# A nanobody against a DUF2007 protein

The nanobody covers a mostly helical surface on a DUF2007 domain-containing protein from Eubacteriales, where hydrophobic side chains lie among acidic and polar ones. Every structure here is predicted, and every effect on binding is a computed judgment of the modelled interface, not a measurement.

The target sequence is: MTQYCNRCCLPFDGECCPVCGRKNAKQIGPNDLCFLTEKEQLWSGMLADVLNQQKIPFVQKNVFGAGMAMKIGLMNERIRFYVFYGHLAEAKMIVDELFSPLSEE

The starting nanobody is: EVQLVESGGGLVQAGESLRLSCAASGSDSEPSFSGWYRQPPGKQREGVAAISGYGRTPYAESVKGRFAISKANAKNTVYLQMNSLRPEDTAVYYCKVIIGSKFYWGQGTQVTVSS

Modelled complex:
Amino acid sequence: MTQYCNRCCLPFDGECCPVCGRKNAKQIGPNDLCFLTEKEQLWSGMLADVLNQQKIPFVQKNVFGAGMAMKIGLMNERIRFYVFYGHLAEAKMIVDELFSPLSEE
Amino acid sequence: EVQLVESGGGLVQAGESLRLSCAASGSDSEPSFSGWYRQPPGKQREGVAAISGYGRTPYAESVKGRFAISKANAKNTVYLQMNSLRPEDTAVYYCKVIIGSKFYWGQGTQVTVSS
Repeated sequence: MTQYCNRCCLPFDGECCPVCGRKNAKQIGPNDLCFLTEKEQLWSGMLADVLNQQKIPFVQKNVFGAGMAMKIGLMNERIRFYVFYGHLAEAKMIVDELFSPLSEE
Repeated sequence: EVQLVESGGGLVQAGESLRLSCAASGSDSEPSFSGWYRQPPGKQREGVAAISGYGRTPYAESVKGRFAISKANAKNTVYLQMNSLRPEDTAVYYCKVIIGSKFYWGQGTQVTVSS
């Protein structure tokens, strides 16, 4: 039985979210928004292009460090991607194919 | 049915250049992704360069400034221009494309750079 942590936007099995440790009472549904991956700005554009062309809806969220707005050439910006659970397996396969350096045996 | 044909590999000396080609046939859909990967001897396959359907071109840090990816949409062909080749660039180079919802790999082409 797969649960959903609405704080971390993660599906999980078991009693507690593996990231924040909190218990959630909600079973996951296909429209729950799930964390997919986090990429620096260069690679996030590639991922967004592929997801758009595959017609997988997604949400991006910038994650800024304290100095991010102040200097030309400071590249601390990271982009978090989220997809609905109904697309999560498909989206994970795309991320793995794009960024994984290894196929097992 | 989509088929990928890679070409342009070979044996060269350090500092020389090669141009790899990967031609896709059997689809009228534009790829959402075209990319080059390489497998050095005894190592795991790694990404080298990619080009999106919108023209973004990320590169692995080890090849940035030396390699250039491009495509010819009318030919369904992606190219990898490899300049200032080094012995550590020795690998089998594979192209990968995503067309529709399917991933396709080429058969690989050997690039060997002697010092």

Residues are numbered sequentially along each chain, without an antibody numbering scheme. Each step changes the running best and is compared with it.

## CDR2 and the helix around the target's D49

Can S52F be regarded as beneficial for engaging the target? No, it is predicted to be detrimental. The binder's S52, in CDR2, rests against the target's M46 and D49 and hydrogen-bonds to D49. Phenylalanine replaces that hydroxyl with a large ring, and the variant has no reliable pose. The ring probably needs too much room and offers the acid no polar partner.

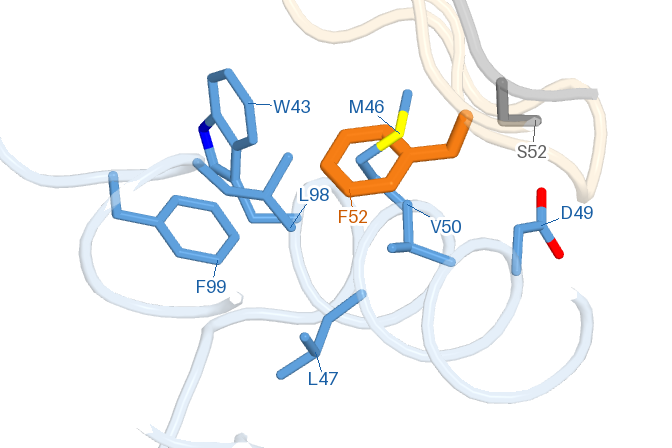
S52F is laid onto the earlier design's pose near the target's M46, D49 and V50, with the old side chain gray, the new one orange and the target's residues blue. Each close-up shows one of several predicted models, with close polar atoms joined by dashes; a bond that most other predictions lack is treated as absent in the text.

Does Y54L improve, impair or maintain binding? It likely maintains it, by prediction. The binder's Y54 lies against the target's D49 and Q53. The leucine variant cannot be placed with confidence, so its contacts are unknown, but the ring seems to add little. The running best stays as it is.

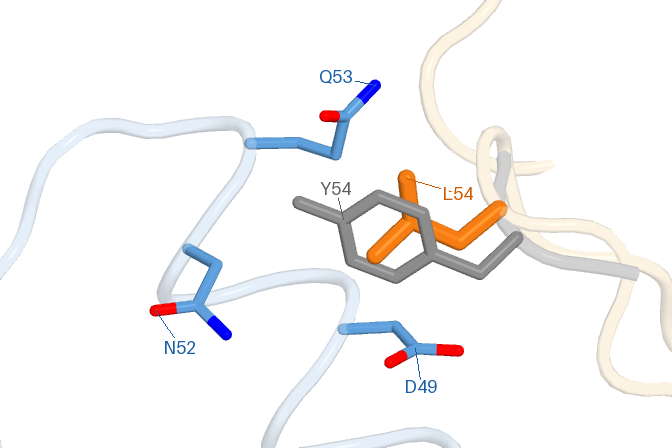
Y54L is shown beside the target's D49, N52 and Q53.

Is it true that I51T and R56H together would boost affinity? No, predicted affinity stays about level, and neither is kept. In CDR2, I51 only grazes the target's M46. R56 does more, lying against the target's G45, hydrogen-bonding to its backbone and forming a salt bridge with D49. Histidine is shorter and usually uncharged, so a loss might be expected. With no dependable pose and two simultaneous changes, the level result goes unexplained.

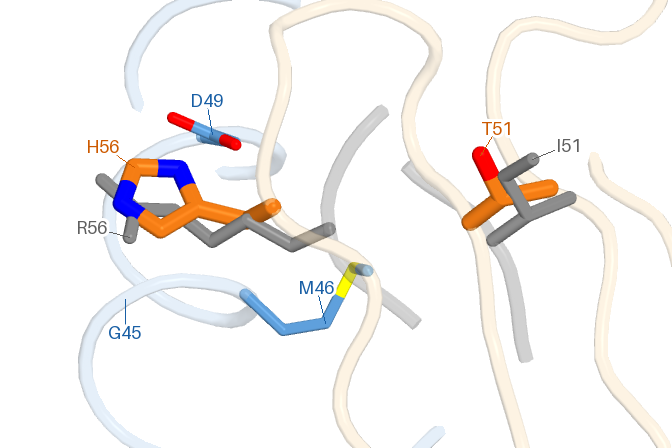
R56H and I51T are shown with the target's G45, M46 and D49.

## The hydrophobic patch and its neighbors

Would passing over F33L mean missing a better binder? No, predicted binding declines. The binder's F33, in CDR1, sits on a hydrophobic patch formed by the target's M46, V50 and L98. Leucine is also nonpolar, but it is smaller and lacks a flat face. Its pose is uncertain, though it plausibly covers less of the patch.

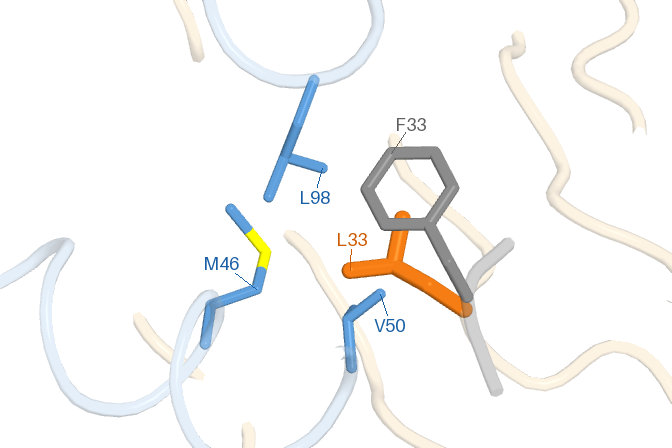
F33L is shown against the target's M46, V50 and L98.

How would S52T change the interaction with the target? It is predicted to strengthen it greatly, and it joins the running best. Threonine keeps serine's contacts with the target's M46 and D49, including the hydrogen bond. Elsewhere, the binder's framework R45 gains contact with the target's P101 and L102, and the binder's Y54 reaches the target's N52. The added methyl may fill a small gap or steady the hydroxyl, although the unchanged local contacts do not account for so large a gain.

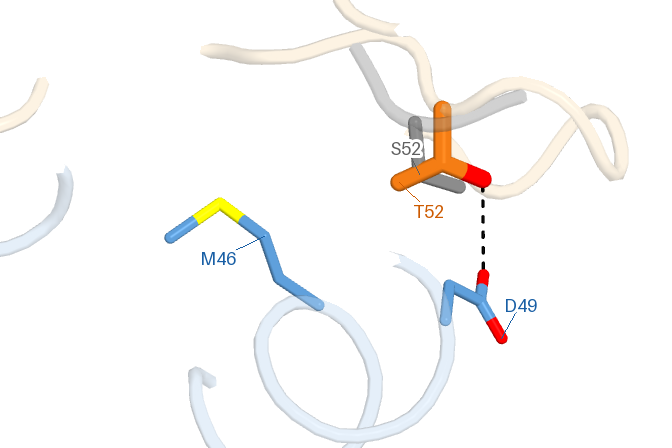
S52T is shown next to the target's M46 and D49.

After R56Y, does the binder hold the target more or less avidly? Far less avidly, the prediction suggests. Tyrosine cannot reproduce arginine's salt bridge with the target's D49 and may not reach the G45 backbone, and no trustworthy pose emerges. Since histidine was tolerated alongside I51T, lost charge may not be the whole cause. The larger ring may also fit poorly against the helix.

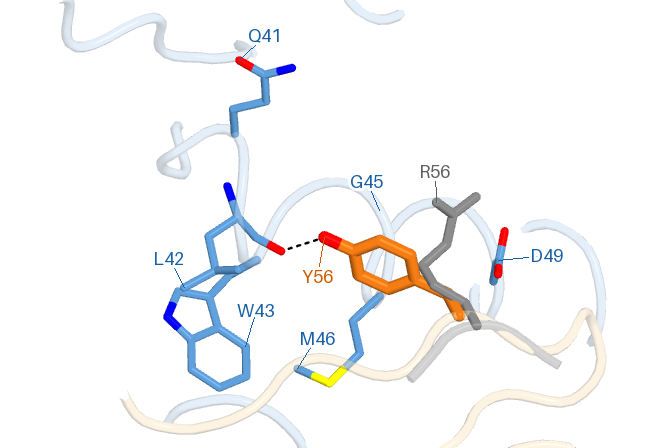
R56Y is shown near the target's W43, G45, M46 and D49.

Can F33W be counted as beneficial for engaging the target? Yes, it is predicted to be beneficial, and it is carried forward. Tryptophan meets the same target residues as phenylalanine: M46, V50 and L98. Its broader ring system probably buries more of their nonpolar surface, which would also fit the decline with the smaller leucine.

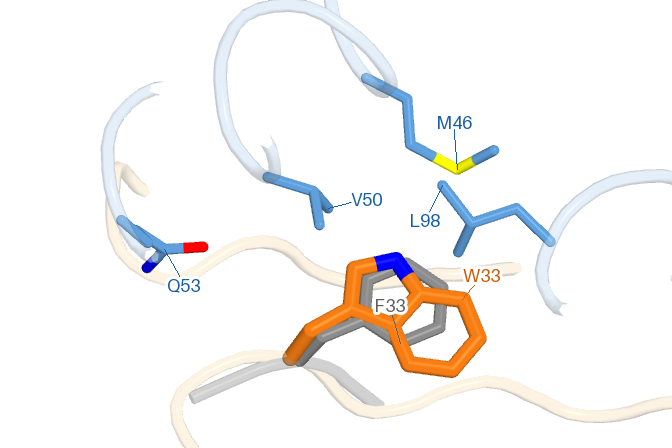
F33W is shown with the target's M46, V50, Q53 and L98.

Is T52L likely to improve, impair or maintain binding? It is expected to impair it severely. The binder's T52 fits against the target's M46 while hydrogen-bonding to D49. Leucine is longer and has no hydroxyl, and the complex can no longer be modelled with confidence. Taken with the phenylalanine result, this suggests a tight site that suits a small hydrogen-bond donor.

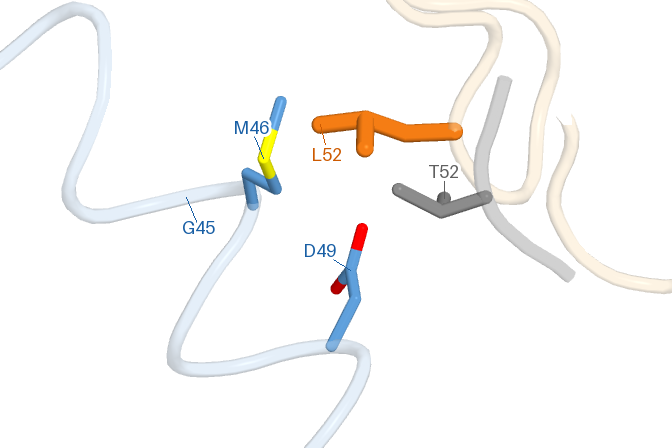
T52L is shown beside the target's G45, M46 and D49.

## The rim around the target's Q53

Is it true that G53H with Y59S would raise affinity? Yes, predicted affinity goes up, and both CDR2 changes enter the running best. The binder's G53 only brushes the target's Q53, whereas histidine settles against it. Binder position 59 remains at the fringe of the target's L42 and W43 as either tyrosine or serine.

The neighbors adjust too. The binder's S32 now hydrogen-bonds to the target's Q53 through its side chain instead of its backbone, and the binder's Y54 loses contact with that glutamine. The rearrangement is a plausible source of the gain, but neither change is tested alone, so the credit belongs to the pair.

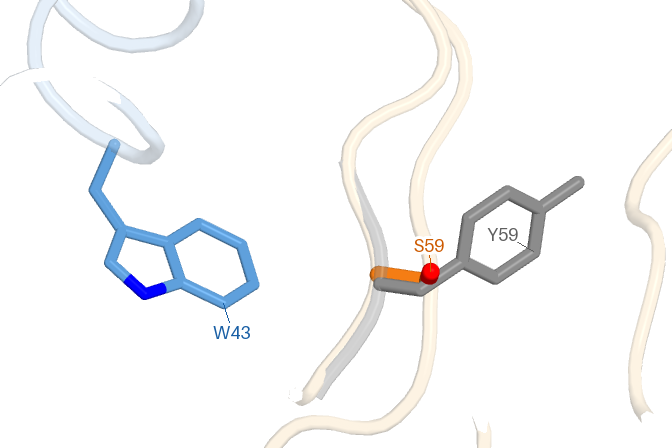
Y59S is shown near the target's W43.

Would leaving out S32A mean missing a better binder? No, binding is predicted to fall. Alanine at this CDR1 position still touches the target's Q53, but without serine's hydroxyl it loses the hydrogen bond. A new contact between the binder's Q44 and the target's L102 evidently does not compensate. The glutamine appears to favor a polar partner here.

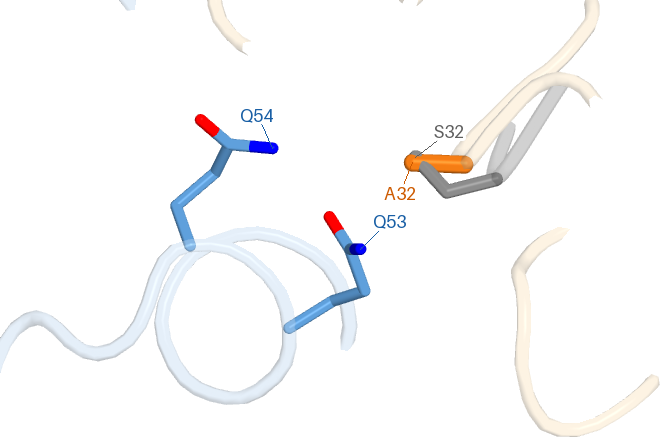
S32A is shown with the target's Q53 and Q54.

How would Y54L combined with S101T alter the interaction? It likely would not, according to the prediction, and neither is kept. At binder position 54, tyrosine touches the target's D49 and N52, while leucine retains only D49. In CDR3, position 101 hardly reaches the target's Q54 as serine or threonine. The binder's Q44 again picks up the target's L102. Both changed positions seem peripheral.

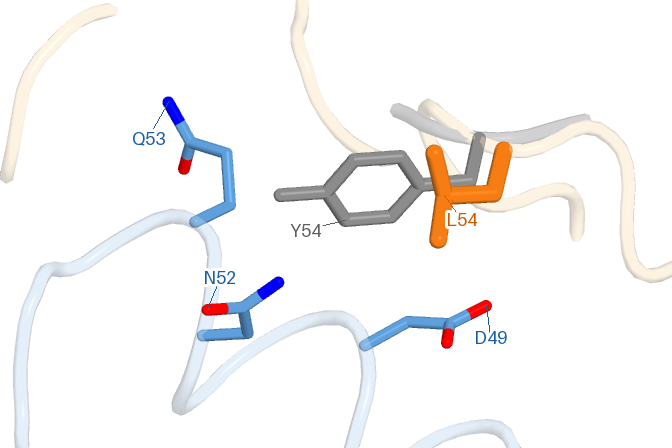
Y54L is shown beside the target's D49, N52 and Q53.

## Contacts across the two target helices

After W33I, is the target bound more or less avidly? Much less avidly, the modelling indicates. The binder's W33 spans the target's M46, V50 and L98, and the isoleucine variant has no convincing pose. A compact, branched side chain probably cannot cover that area. With both leucine and isoleucine faring poorly, hydrophobicity alone appears insufficient.

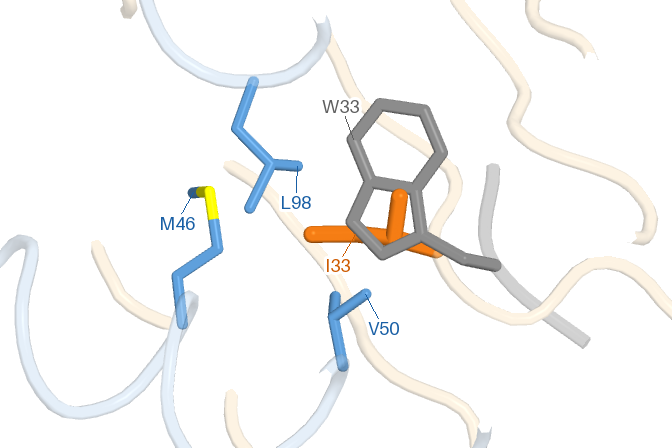
W33I is shown against the target's M46, V50 and L98.

Can R56Y be regarded as beneficial in the present running best? No, it is again predicted to be strongly detrimental. The binder's R56 still bonds to the target's G45 backbone and pairs with D49, and tyrosine again leaves the pose unresolved. The changes adopted at binder positions 33, 53 and 59 do not appear to make this ring any easier to accommodate.

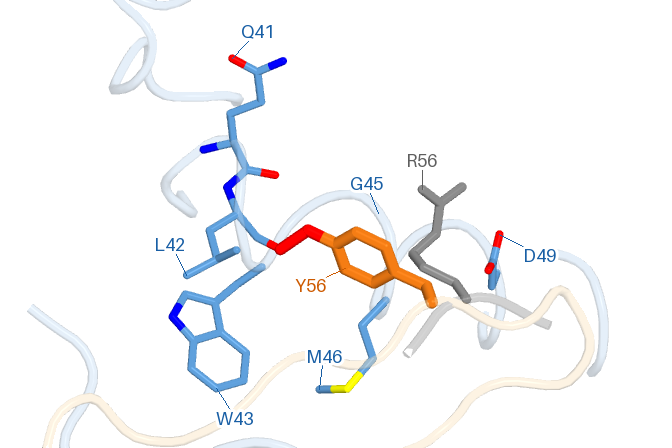
R56Y is shown with the target's L42, W43, G45 and D49.

Does P58A improve, impair or maintain binding? It is predicted to impair it greatly. The binder's P58, in CDR2, lies against the target's W43 and M46. Alanine keeps both and adds L42, and the binder's R56 gains contact with M46 and D49. However, the binder's S32 moves its hydrogen bond from the target's Q53 to Q54, the binder's Y54 leaves N52, and its F103 leaves L98.

These scattered shifts suggest that proline's rigid ring helps set how the whole nanobody sits. Touching more residues locally need not mean a better fit.

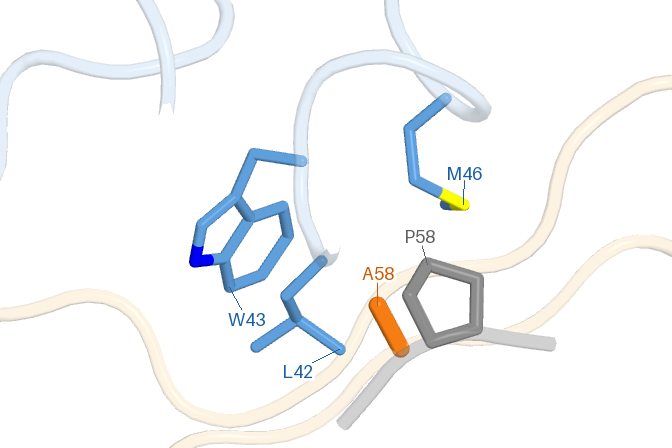
P58A is shown against the target's L42, W43 and M46.

Is it true that K96R would boost affinity? No, predicted affinity drops sharply. The binder's K96, at the base of CDR3, lies against the target's E97, forms a salt bridge with it and hydrogen-bonds to its backbone. Arginine preserves the positive charge, yet no pose can be assigned with confidence. Its wide, flat tip may not fit where lysine's compact amine serves both side chain and backbone.

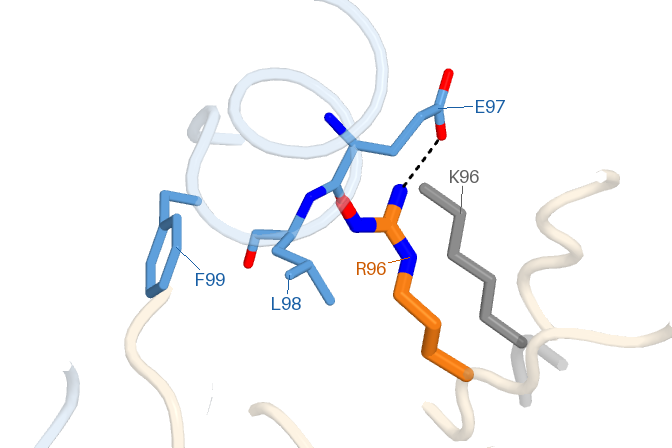
K96R is shown near the target's E97, L98 and F99.

## CDR1 and CDR2 along the polar edge

Would skipping S32G mean missing a better binder? No, the computed binding is weaker. Glycine gives up serine's hydrogen bond and almost all its contact with the target's Q53, although the binder's I98 gains contact with the target's Q54. Alanine and glycine both lack the hydroxyl and both fall short, which points to that bond as the useful feature.

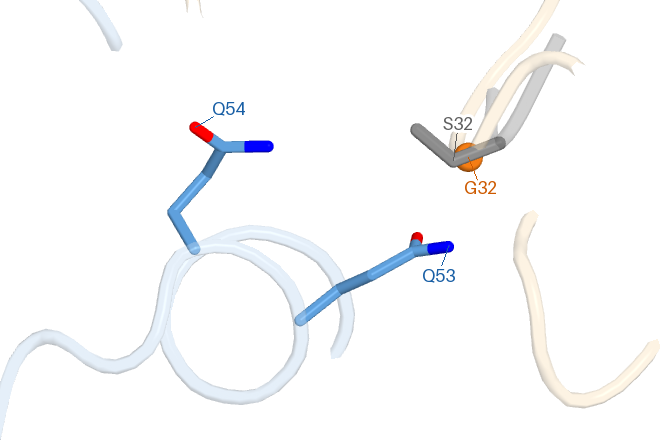
S32G is shown with the target's Q53 and Q54.

How would Y54L alone change the interaction now? It is predicted to leave it much the same, and it is not adopted. Leucine keeps the contact with the target's D49 and loses the one with the target's N52. Meanwhile, the binder's H53 reaches D49 and its P58 reaches L42. As before, the tyrosine ring seems dispensable.

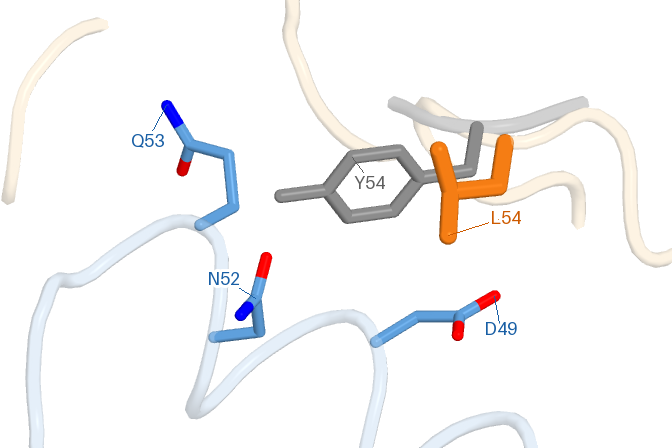
Y54L is shown next to the target's D49, N52 and Q53.

## What this target wants from a binder

The best design overall carries F33W, S52T, G53H and Y59S. It is predicted to bind far better than the starting nanobody, with moderate confidence in the modelled interface.

Its sequence is: EVQLVESGGGLVQAGESLRLSCAASGSDSEPSWSGWYRQPPGKQREGVAAITHYGRTPSAESVKGRFAISKANAKNTVYLQMNSLRPEDTAVYYCKVIIGSKFYWGQGTQVTVSS

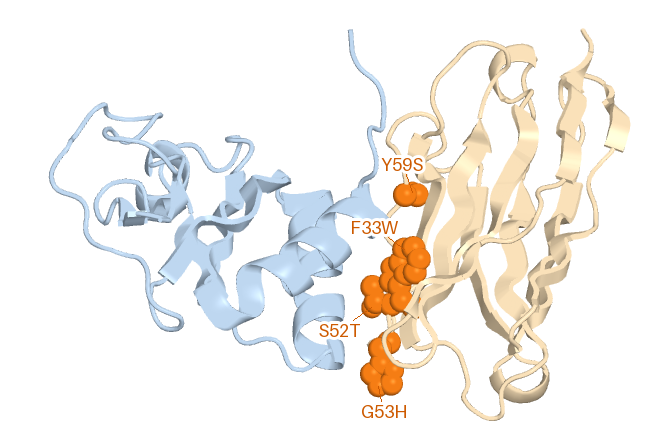
The whole final complex is shown with the target pale blue, the binder pale orange and the side chains that differ from the start as orange spheres.

The predictions favor a broad aromatic side chain at binder position 33, with tryptophan the best of those tried, over the target's M46, V50 and L98. Beside it, they favor a small hydroxyl-bearing residue at 52, preferably threonine, bonded to the target's D49.

Around this center, they favor keeping the binder's R56 against the target's G45 and D49, its P58 on W43 and M46, its K96 on E97, and the hydroxyl of its S32 on Q53. The binder's H53 and S59 are supported only as a pair, while position 54 accepts tyrosine or leucine. The binder's Y37, G100 and F103 also make modelled contacts but are untested.

The predictions argue against smaller aliphatic residues at binder position 33, bulky nonpolar ones at 52, tyrosine at 56, alanine at 58 and loss of the hydroxyl at 32. At 96, they disfavor even arginine, despite its matching charge.